Student: The target is a cold-shock protein from Enterococcus, with this sequence: MSIELERSLELRKLHLEKEDQECNHEYEKEFFNDIPTGDYACKKCGKSISKSFYIELMKVKQALD

The starting design is an 88-residue minibinder: GRSALDYLREMVALILEATADDDSPEAQRIRSSATFLLENAKYGDPYKMIFFLAAFGAVYVERRAPGSGRKRAIVDRMAAVVDEVLAQ

Here is the predicted structure of the unmutated complex.
């Protein structure tokens, strides 16, 4: 699955308007007009993280499973 | 120094200039998407947008106009904006 940068920004705007509630993040690879931005963004709230941070996060998740 | 928003505005202007003669639906989406980033910069990271748009512009010109000296100069200006940001 993937997410456009415009969509992640919309989600961040909506999340802030809803008082920045806690989010169980679900990160997807982020694109701008079919070109990877180099980040991953949460499909629920739009929080953006770098690819390197995403890779480390997935390593930790896999080790705990 | 200049603000991140000032740099982003300049970078978006360069993207619009580089794509101005392209009437394809793809180019129209690029121009509207770039404008959307500027209008919504406060919900994201304007430095990320600046750096990404410079790379995006270089890819666009290489793919759509590789022999254009004029568009090469636009790409060089984008790189100079990135250099100014990093020098702050």

Where on the target does it sit?

Tutor: The site combines a target helix bearing Leu5, Glu6, Leu9, Arg12, Lys13 and Leu16 with a loop bearing Phe32, Asn33, Ile35 and Thr37, flanked by strand residues Glu30 and Asp39. The binder faces it with helices 2 and 3. All structures and effects on binding here are computed predictions, not measurements.

Student: How would you categorise the binder edits Ser33→Thr/Arg63→Phe: affinity-enhancing, reducing or neutral?

Tutor: Affinity-reducing, by prediction. Ser33 in helix 2 hydrogen-bonds to target Glu6 and Asn33 and rests against Phe32, while Arg63 in helix 3 only grazes target Ile35. The candidate has no reliable pose, and neither edit can be blamed alone.

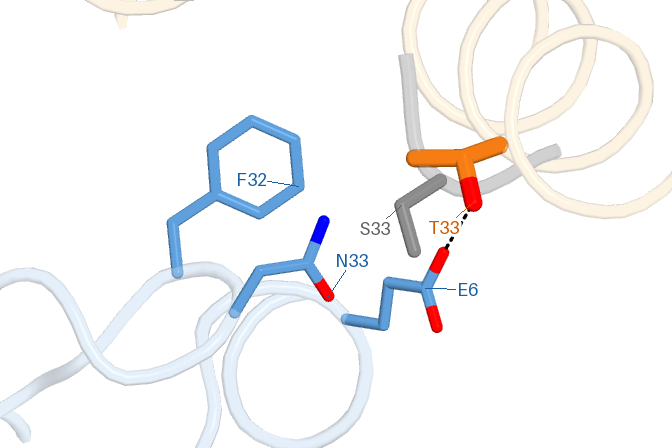
Ser33→Thr, with the old side chain gray, the new one orange, and target Glu6, Phe32 and Asn33 blue. The close-ups each come from a single predicted structure, whose polar contacts are dashed; a bond that most other predictions lack is treated as absent in the text.

Student: Does Phe56→Asn bind more or less avidly than the start?

Tutor: More avidly, as modelled, so it becomes the working design. In helix 3, Phe56 lies against target Phe32, Asn33 and Ile35. Asparagine keeps the Phe32 contact and hydrogen-bonds to Asn33, suggesting that this loop suits a polar partner. Elsewhere, binder Phe52 trades target Ile35 for Leu5, and binder Lys48 loses its bonds to target Glu30 and Ser48.

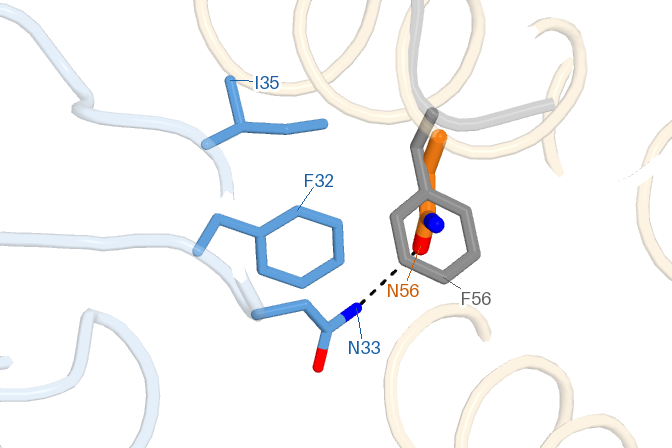
Phe56→Asn near target Phe32, Asn33 and Ile35, with the old binder laid onto the new pose.

Student: In what direction, if any, would Gly44→Ser move binding?

Tutor: Sharply downward, in the prediction. This loop glycine lightly brushes target Leu9 and Arg12, and with serine the binder cannot be placed confidently. Such faint contacts explain little; perhaps the loop needs a backbone shape that glycine adopts more easily.

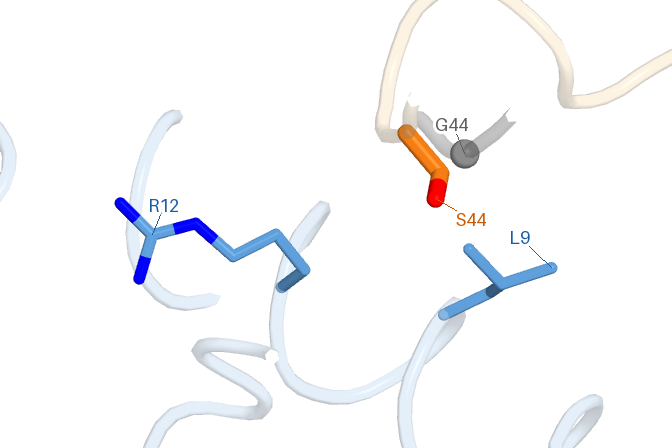
Gly44→Ser beside target Leu9 and Arg12.

Student: Should I expect Tyr43→Thr to leave binding intact or change it?

Tutor: Expect a change, much for the worse. Tyr43 in helix 2 lies along target Lys13 and Leu16, and its backbone hydrogen-bonds to target Arg12. Threonine yields no dependable pose. Its short, branched side chain probably cannot cover the surface that the ring does.

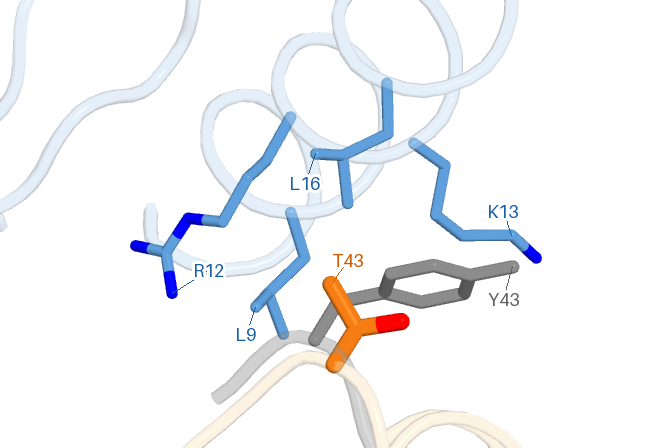
Tyr43→Thr with target Leu9, Arg12, Lys13 and Leu16.

Student: What happens to binding when the binder carries Asn56→Gly?

Tutor: It is predicted to deteriorate. Glycine gives up both the packing against target Phe32 and the hydrogen bond to Asn33, and contacts shift elsewhere. This suggests that asparagine offers more than simply being smaller than phenylalanine.

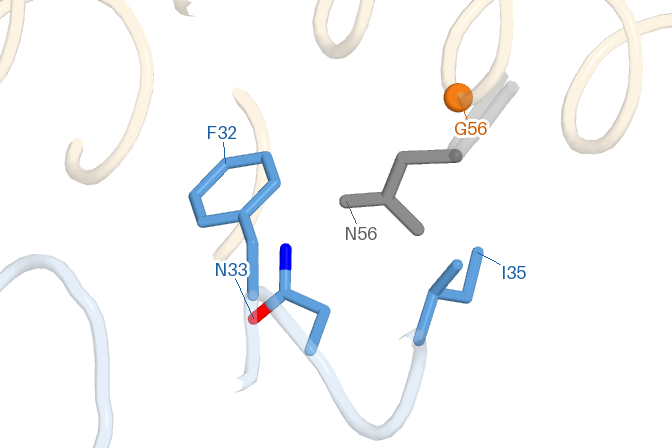
Asn56→Gly facing target Phe32, Asn33 and Ile35.

Student: How would you categorise Phe36→Val?

Tutor: Strongly affinity-reducing, as computed. Phe36 in helix 2 covers target Glu6, Leu9 and Glu10, whereas the valine candidate finds no convincing placement. Valine has less reach and is less suited to helices, and either could matter.

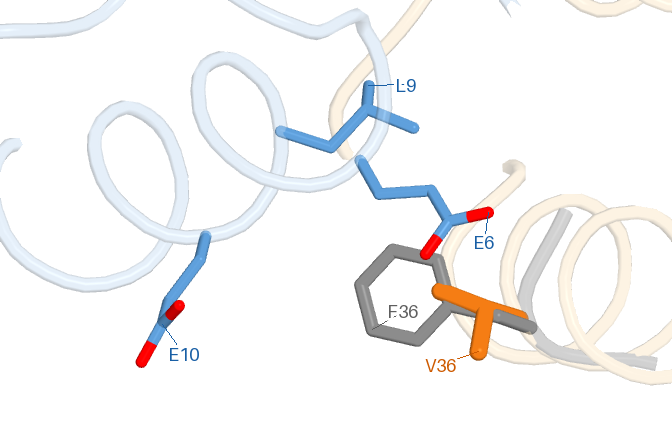
Phe36→Val opposite target Glu6, Leu9 and Glu10.

Student: Does Ser32→Lys/Leu53→Val bind more or less avidly than the working design?

Tutor: More avidly, by prediction, and both edits are carried forward. In helix 2, Ser32 has no lasting target contact, and lysine just reaches target Glu6. In helix 3, Leu53 presses against target Phe32, which valine only skims. These contacts do not explain the gain, and this candidate alone cannot separate the edits.

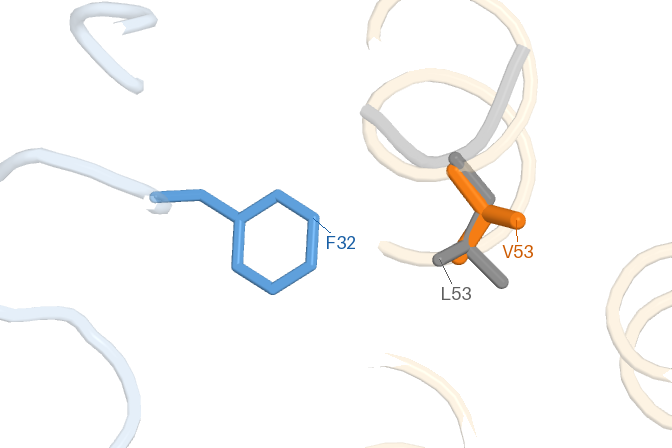
Leu53→Val beside target Phe32.

Student: Which way, if any, would Phe36→Asn move binding?

Tutor: Downward, as modelled. Asparagine still meets target Glu6 but loses Leu9. Together with the valine result, this suggests that the position needs a large nonpolar face to cover that leucine.

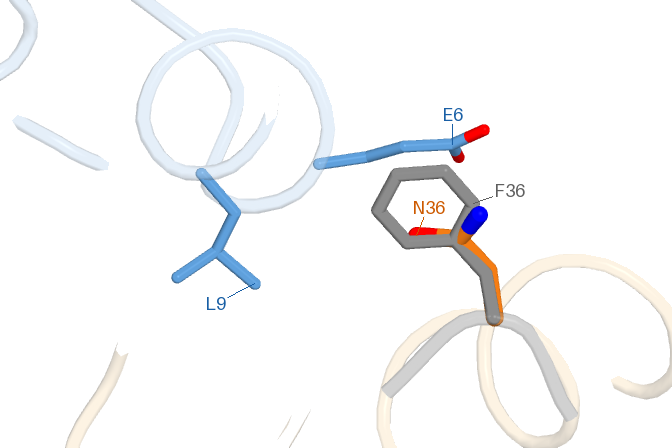
Phe36→Asn with target Glu6 and Leu9.

Student: Should I expect Val53→Leu to leave binding intact?

Tutor: Expect a change for the worse. Restoring leucine restores fuller contact with target Phe32, so more contact is not always better. Because binder Lys32 stays, this isolates a preference for valine, which may leave the target's ring more room to settle.

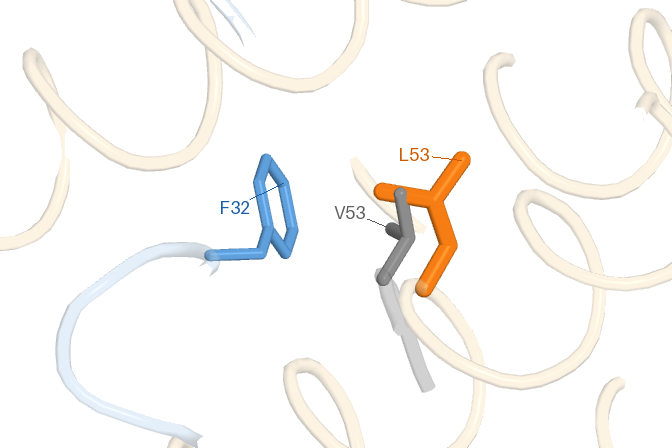
Val53→Leu next to target Phe32.

Student: What happens to binding with Ala55→Phe?

Tutor: Predicted binding deteriorates. Ala55 in helix 3 hardly reaches target Ile35, while phenylalanine packs against it. The added contact does not account for the decline, though a bulky ring may be awkward beside this loop.

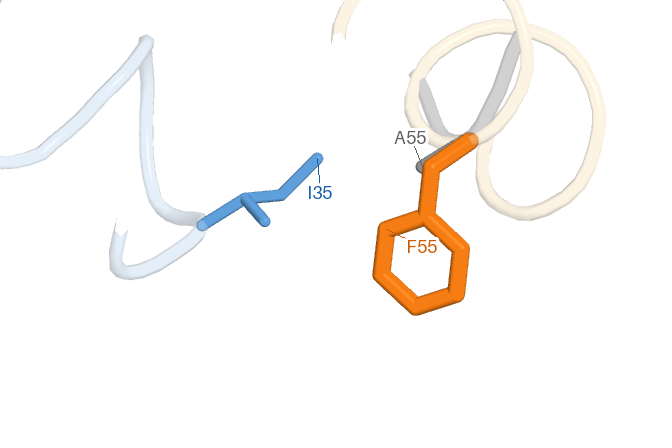
Ala55→Phe beside target Ile35.

Student: Which category fits Leu37→Ala/Lys48→Arg?

Tutor: Strongly affinity-reducing, in the prediction. Leu37 in helix 2 contacts target Leu5 and Phe32, and Lys48 in helix 3 forms a salt bridge with target Asp39. No trustworthy pose remains after the edits. Alanine removes nonpolar bulk and arginine reshapes the positive charge, so either or both could be responsible.

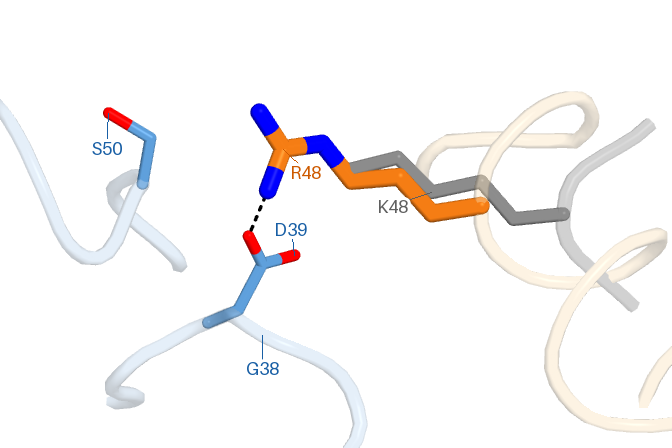
Lys48→Arg near target Gly38, Asp39 and Ser50.

Student: Would Asn40→Gln bind more or less avidly?

Tutor: Less avidly, as computed. Asn40 in helix 2 sits at the fringe of target Leu9 and Lys13. The longer glutamine packs against Leu9, and binder Arg29 gains contact with target Asn33 and a salt bridge to Asp34. These gains leave the decline unexplained.

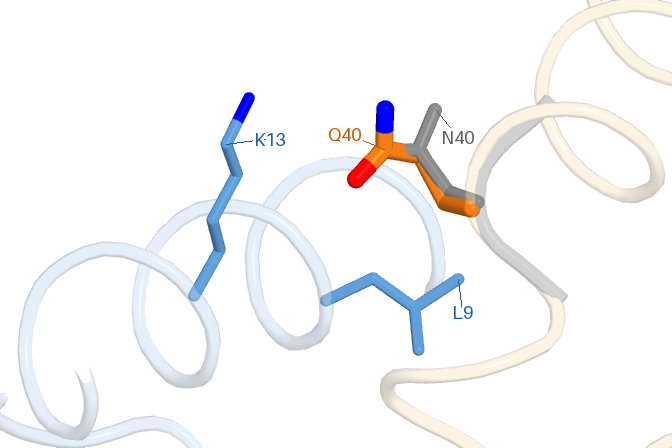
Asn40→Gln with target Leu9 and Lys13.

Student: In what direction would Phe52→Leu move binding?

Tutor: Upward, by prediction, and it joins the working design. At this helix 3 position, leucine keeps target Phe32 and Thr37 but lets go of Leu5. Binder Lys48 regains its salt bridge to target Glu30 and also meets Thr37. A smaller nonpolar side chain may let the helix sit better against the loop.

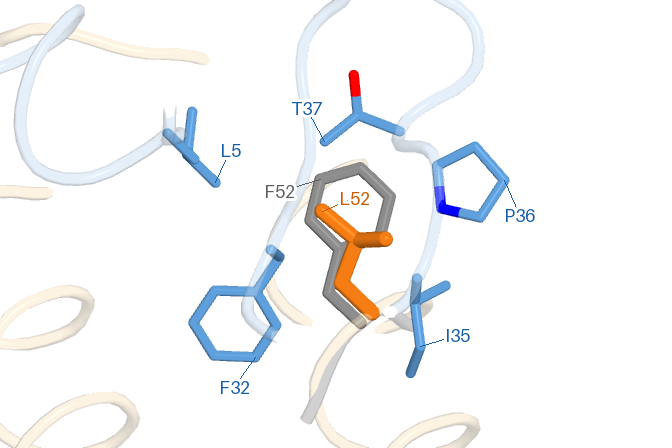
Phe52→Leu among target Leu5, Phe32, Ile35, Pro36 and Thr37.

Student: Would Arg29→Phe leave binding intact or change it?

Tutor: The modelled change is for the worse. Arg29 in helix 2 forms a salt bridge with target Glu4 and a hydrogen bond with Asn33. Phenylalanine still leans on Asn33 but can make neither bond, which likely explains the cost. Binder Tyr43 also loses its backbone bond to target Arg12.

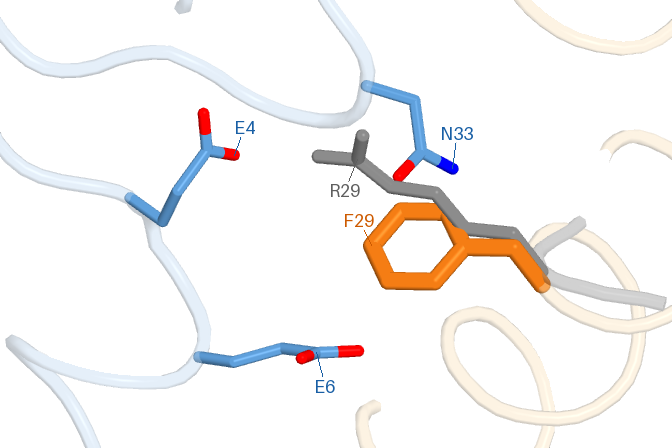
Arg29→Phe near target Glu4, Glu6 and Asn33.

Student: What happens when the binder carries Lys48→Tyr/Leu52→Gln?

Tutor: Binding is predicted to deteriorate greatly. Tyrosine touches target Asp39 but forfeits lysine's salt bridges to Glu30 and Asp39. Glutamine keeps target Phe32 and Thr37 and hydrogen-bonds to the latter's backbone, while binder Val59 picks up target Ile35. Lost charge pairing and a polar group in a nonpolar spot are both plausible causes.

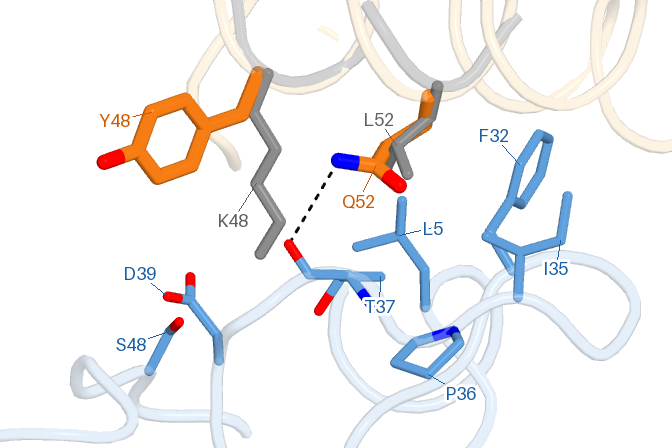
Lys48→Tyr/Leu52→Gln with target residues including Phe32, Thr37 and Asp39.

Student: How would you categorise Tyr43→Glu?

Tutor: Affinity-reducing, as modelled. Glutamate retains the backbone bond to target Arg12 and the contact with Lys13, but loses Leu16. A negative charge might seem suited to those basic neighbours, yet both this and threonine suggest that the ring's coverage matters more.

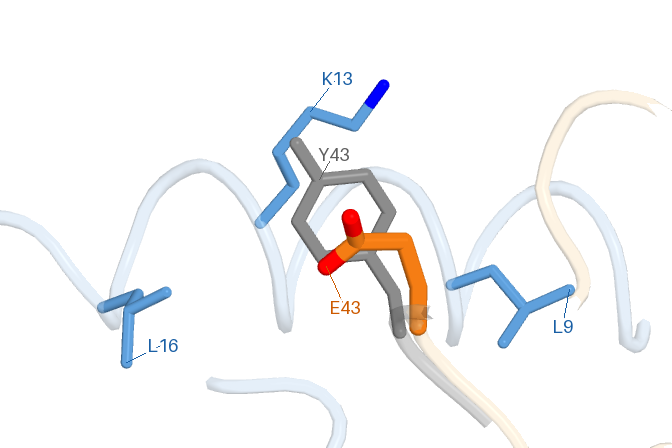
Tyr43→Glu alongside target Leu9, Lys13 and Leu16.

Student: Does Asn56→Phe bind more or less avidly than the working design?

Tutor: Far less avidly, by prediction. Phenylalanine contacts target Phe32, Asn33 and Ile35 but cannot supply asparagine's hydrogen bond to Asn33. Binder Tyr43 also loses its backbone bond to target Arg12. As with glycine, the likely lesson is that this position needs a hydrogen-bonding side chain.

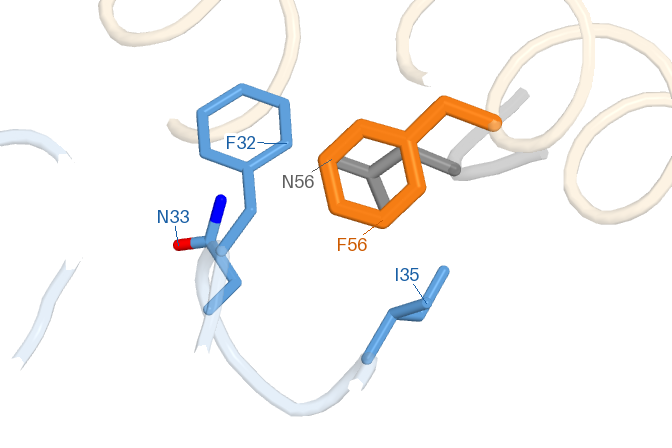
Asn56→Phe facing target Phe32, Asn33 and Ile35.

Student: Which way would Asn40→Met/Lys48→Ile move binding?

Tutor: Downward, as computed. Methionine lies against target Leu9 and Lys13, where asparagine only brushes Leu9. Isoleucine loses the salt bridges to target Glu30 and Asp39 and scarcely reaches Thr37. Meanwhile, binder Phe36 loses target Leu9, and binder Ala55 gains target Ile35. The missing charge, competition for Leu9, or both may be the cause.

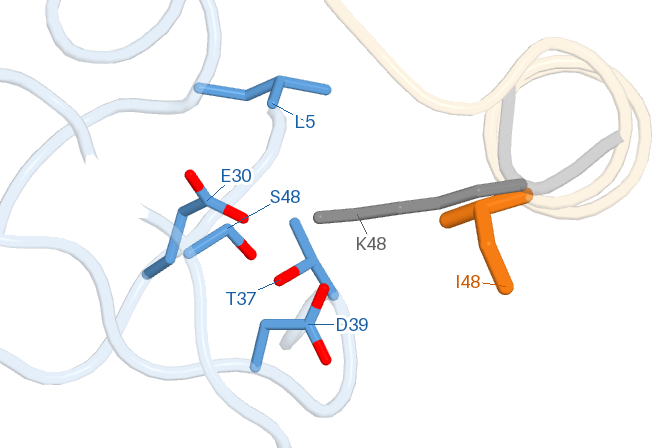
Lys48→Ile with target Leu5, Glu30, Thr37, Asp39 and Ser48.

Student: Which design ranks best overall?

Tutor: The one carrying Ser32→Lys/Phe52→Leu/Leu53→Val/Phe56→Asn. It is predicted to bind far better than the start, with a confidently modelled interface. Its sequence is: GRSALDYLREMVALILEATADDDSPEAQRIRKSATFLLENAKYGDPYKMIFLVAANGAVYVERRAPGSGRKRAIVDRMAAVVDEVLAQ

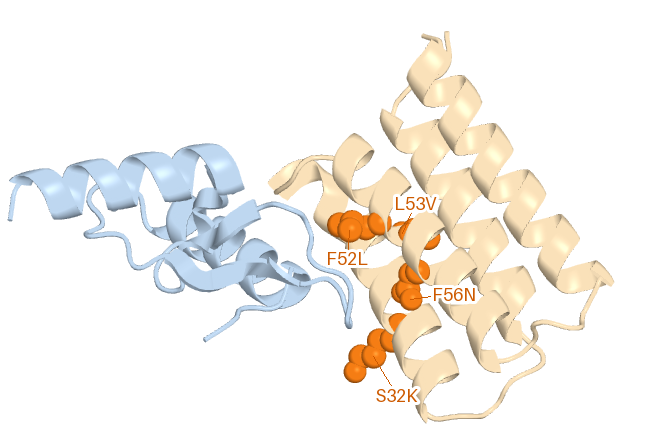
The final complex, with the target pale blue, the binder pale orange, and side chains that differ from the start as orange spheres.

Student: So what does this target want from a binder?

Tutor: Along the target helix, the predictions favor broad aromatic side chains: binder Phe36 over target Leu9, and binder Tyr43 over target Lys13 and Leu16. Around target Phe32 they favor more modest nonpolar ones, binder Leu52 and Val53. Binder Leu37 and Met49 add nonpolar contact and Ser33 adds hydrogen bonds, though none of these is tested alone, and the value of binder Lys32 remains unclear.

They also favor matched polar partners around that core: binder Asn56 for target Asn33, and binder Arg29 for target Glu4 and Asn33. Binder Lys48 probably serves target Glu30 and Asp39 likewise, although its evidence comes only from paired edits.

They disfavor phenylalanine at binder positions 29, 52, 55 and 56, a longer side chain at 40, and serine in place of Gly44. Avoid adding bulk merely to touch more of the target, especially at the cost of a hydrogen bond or salt bridge.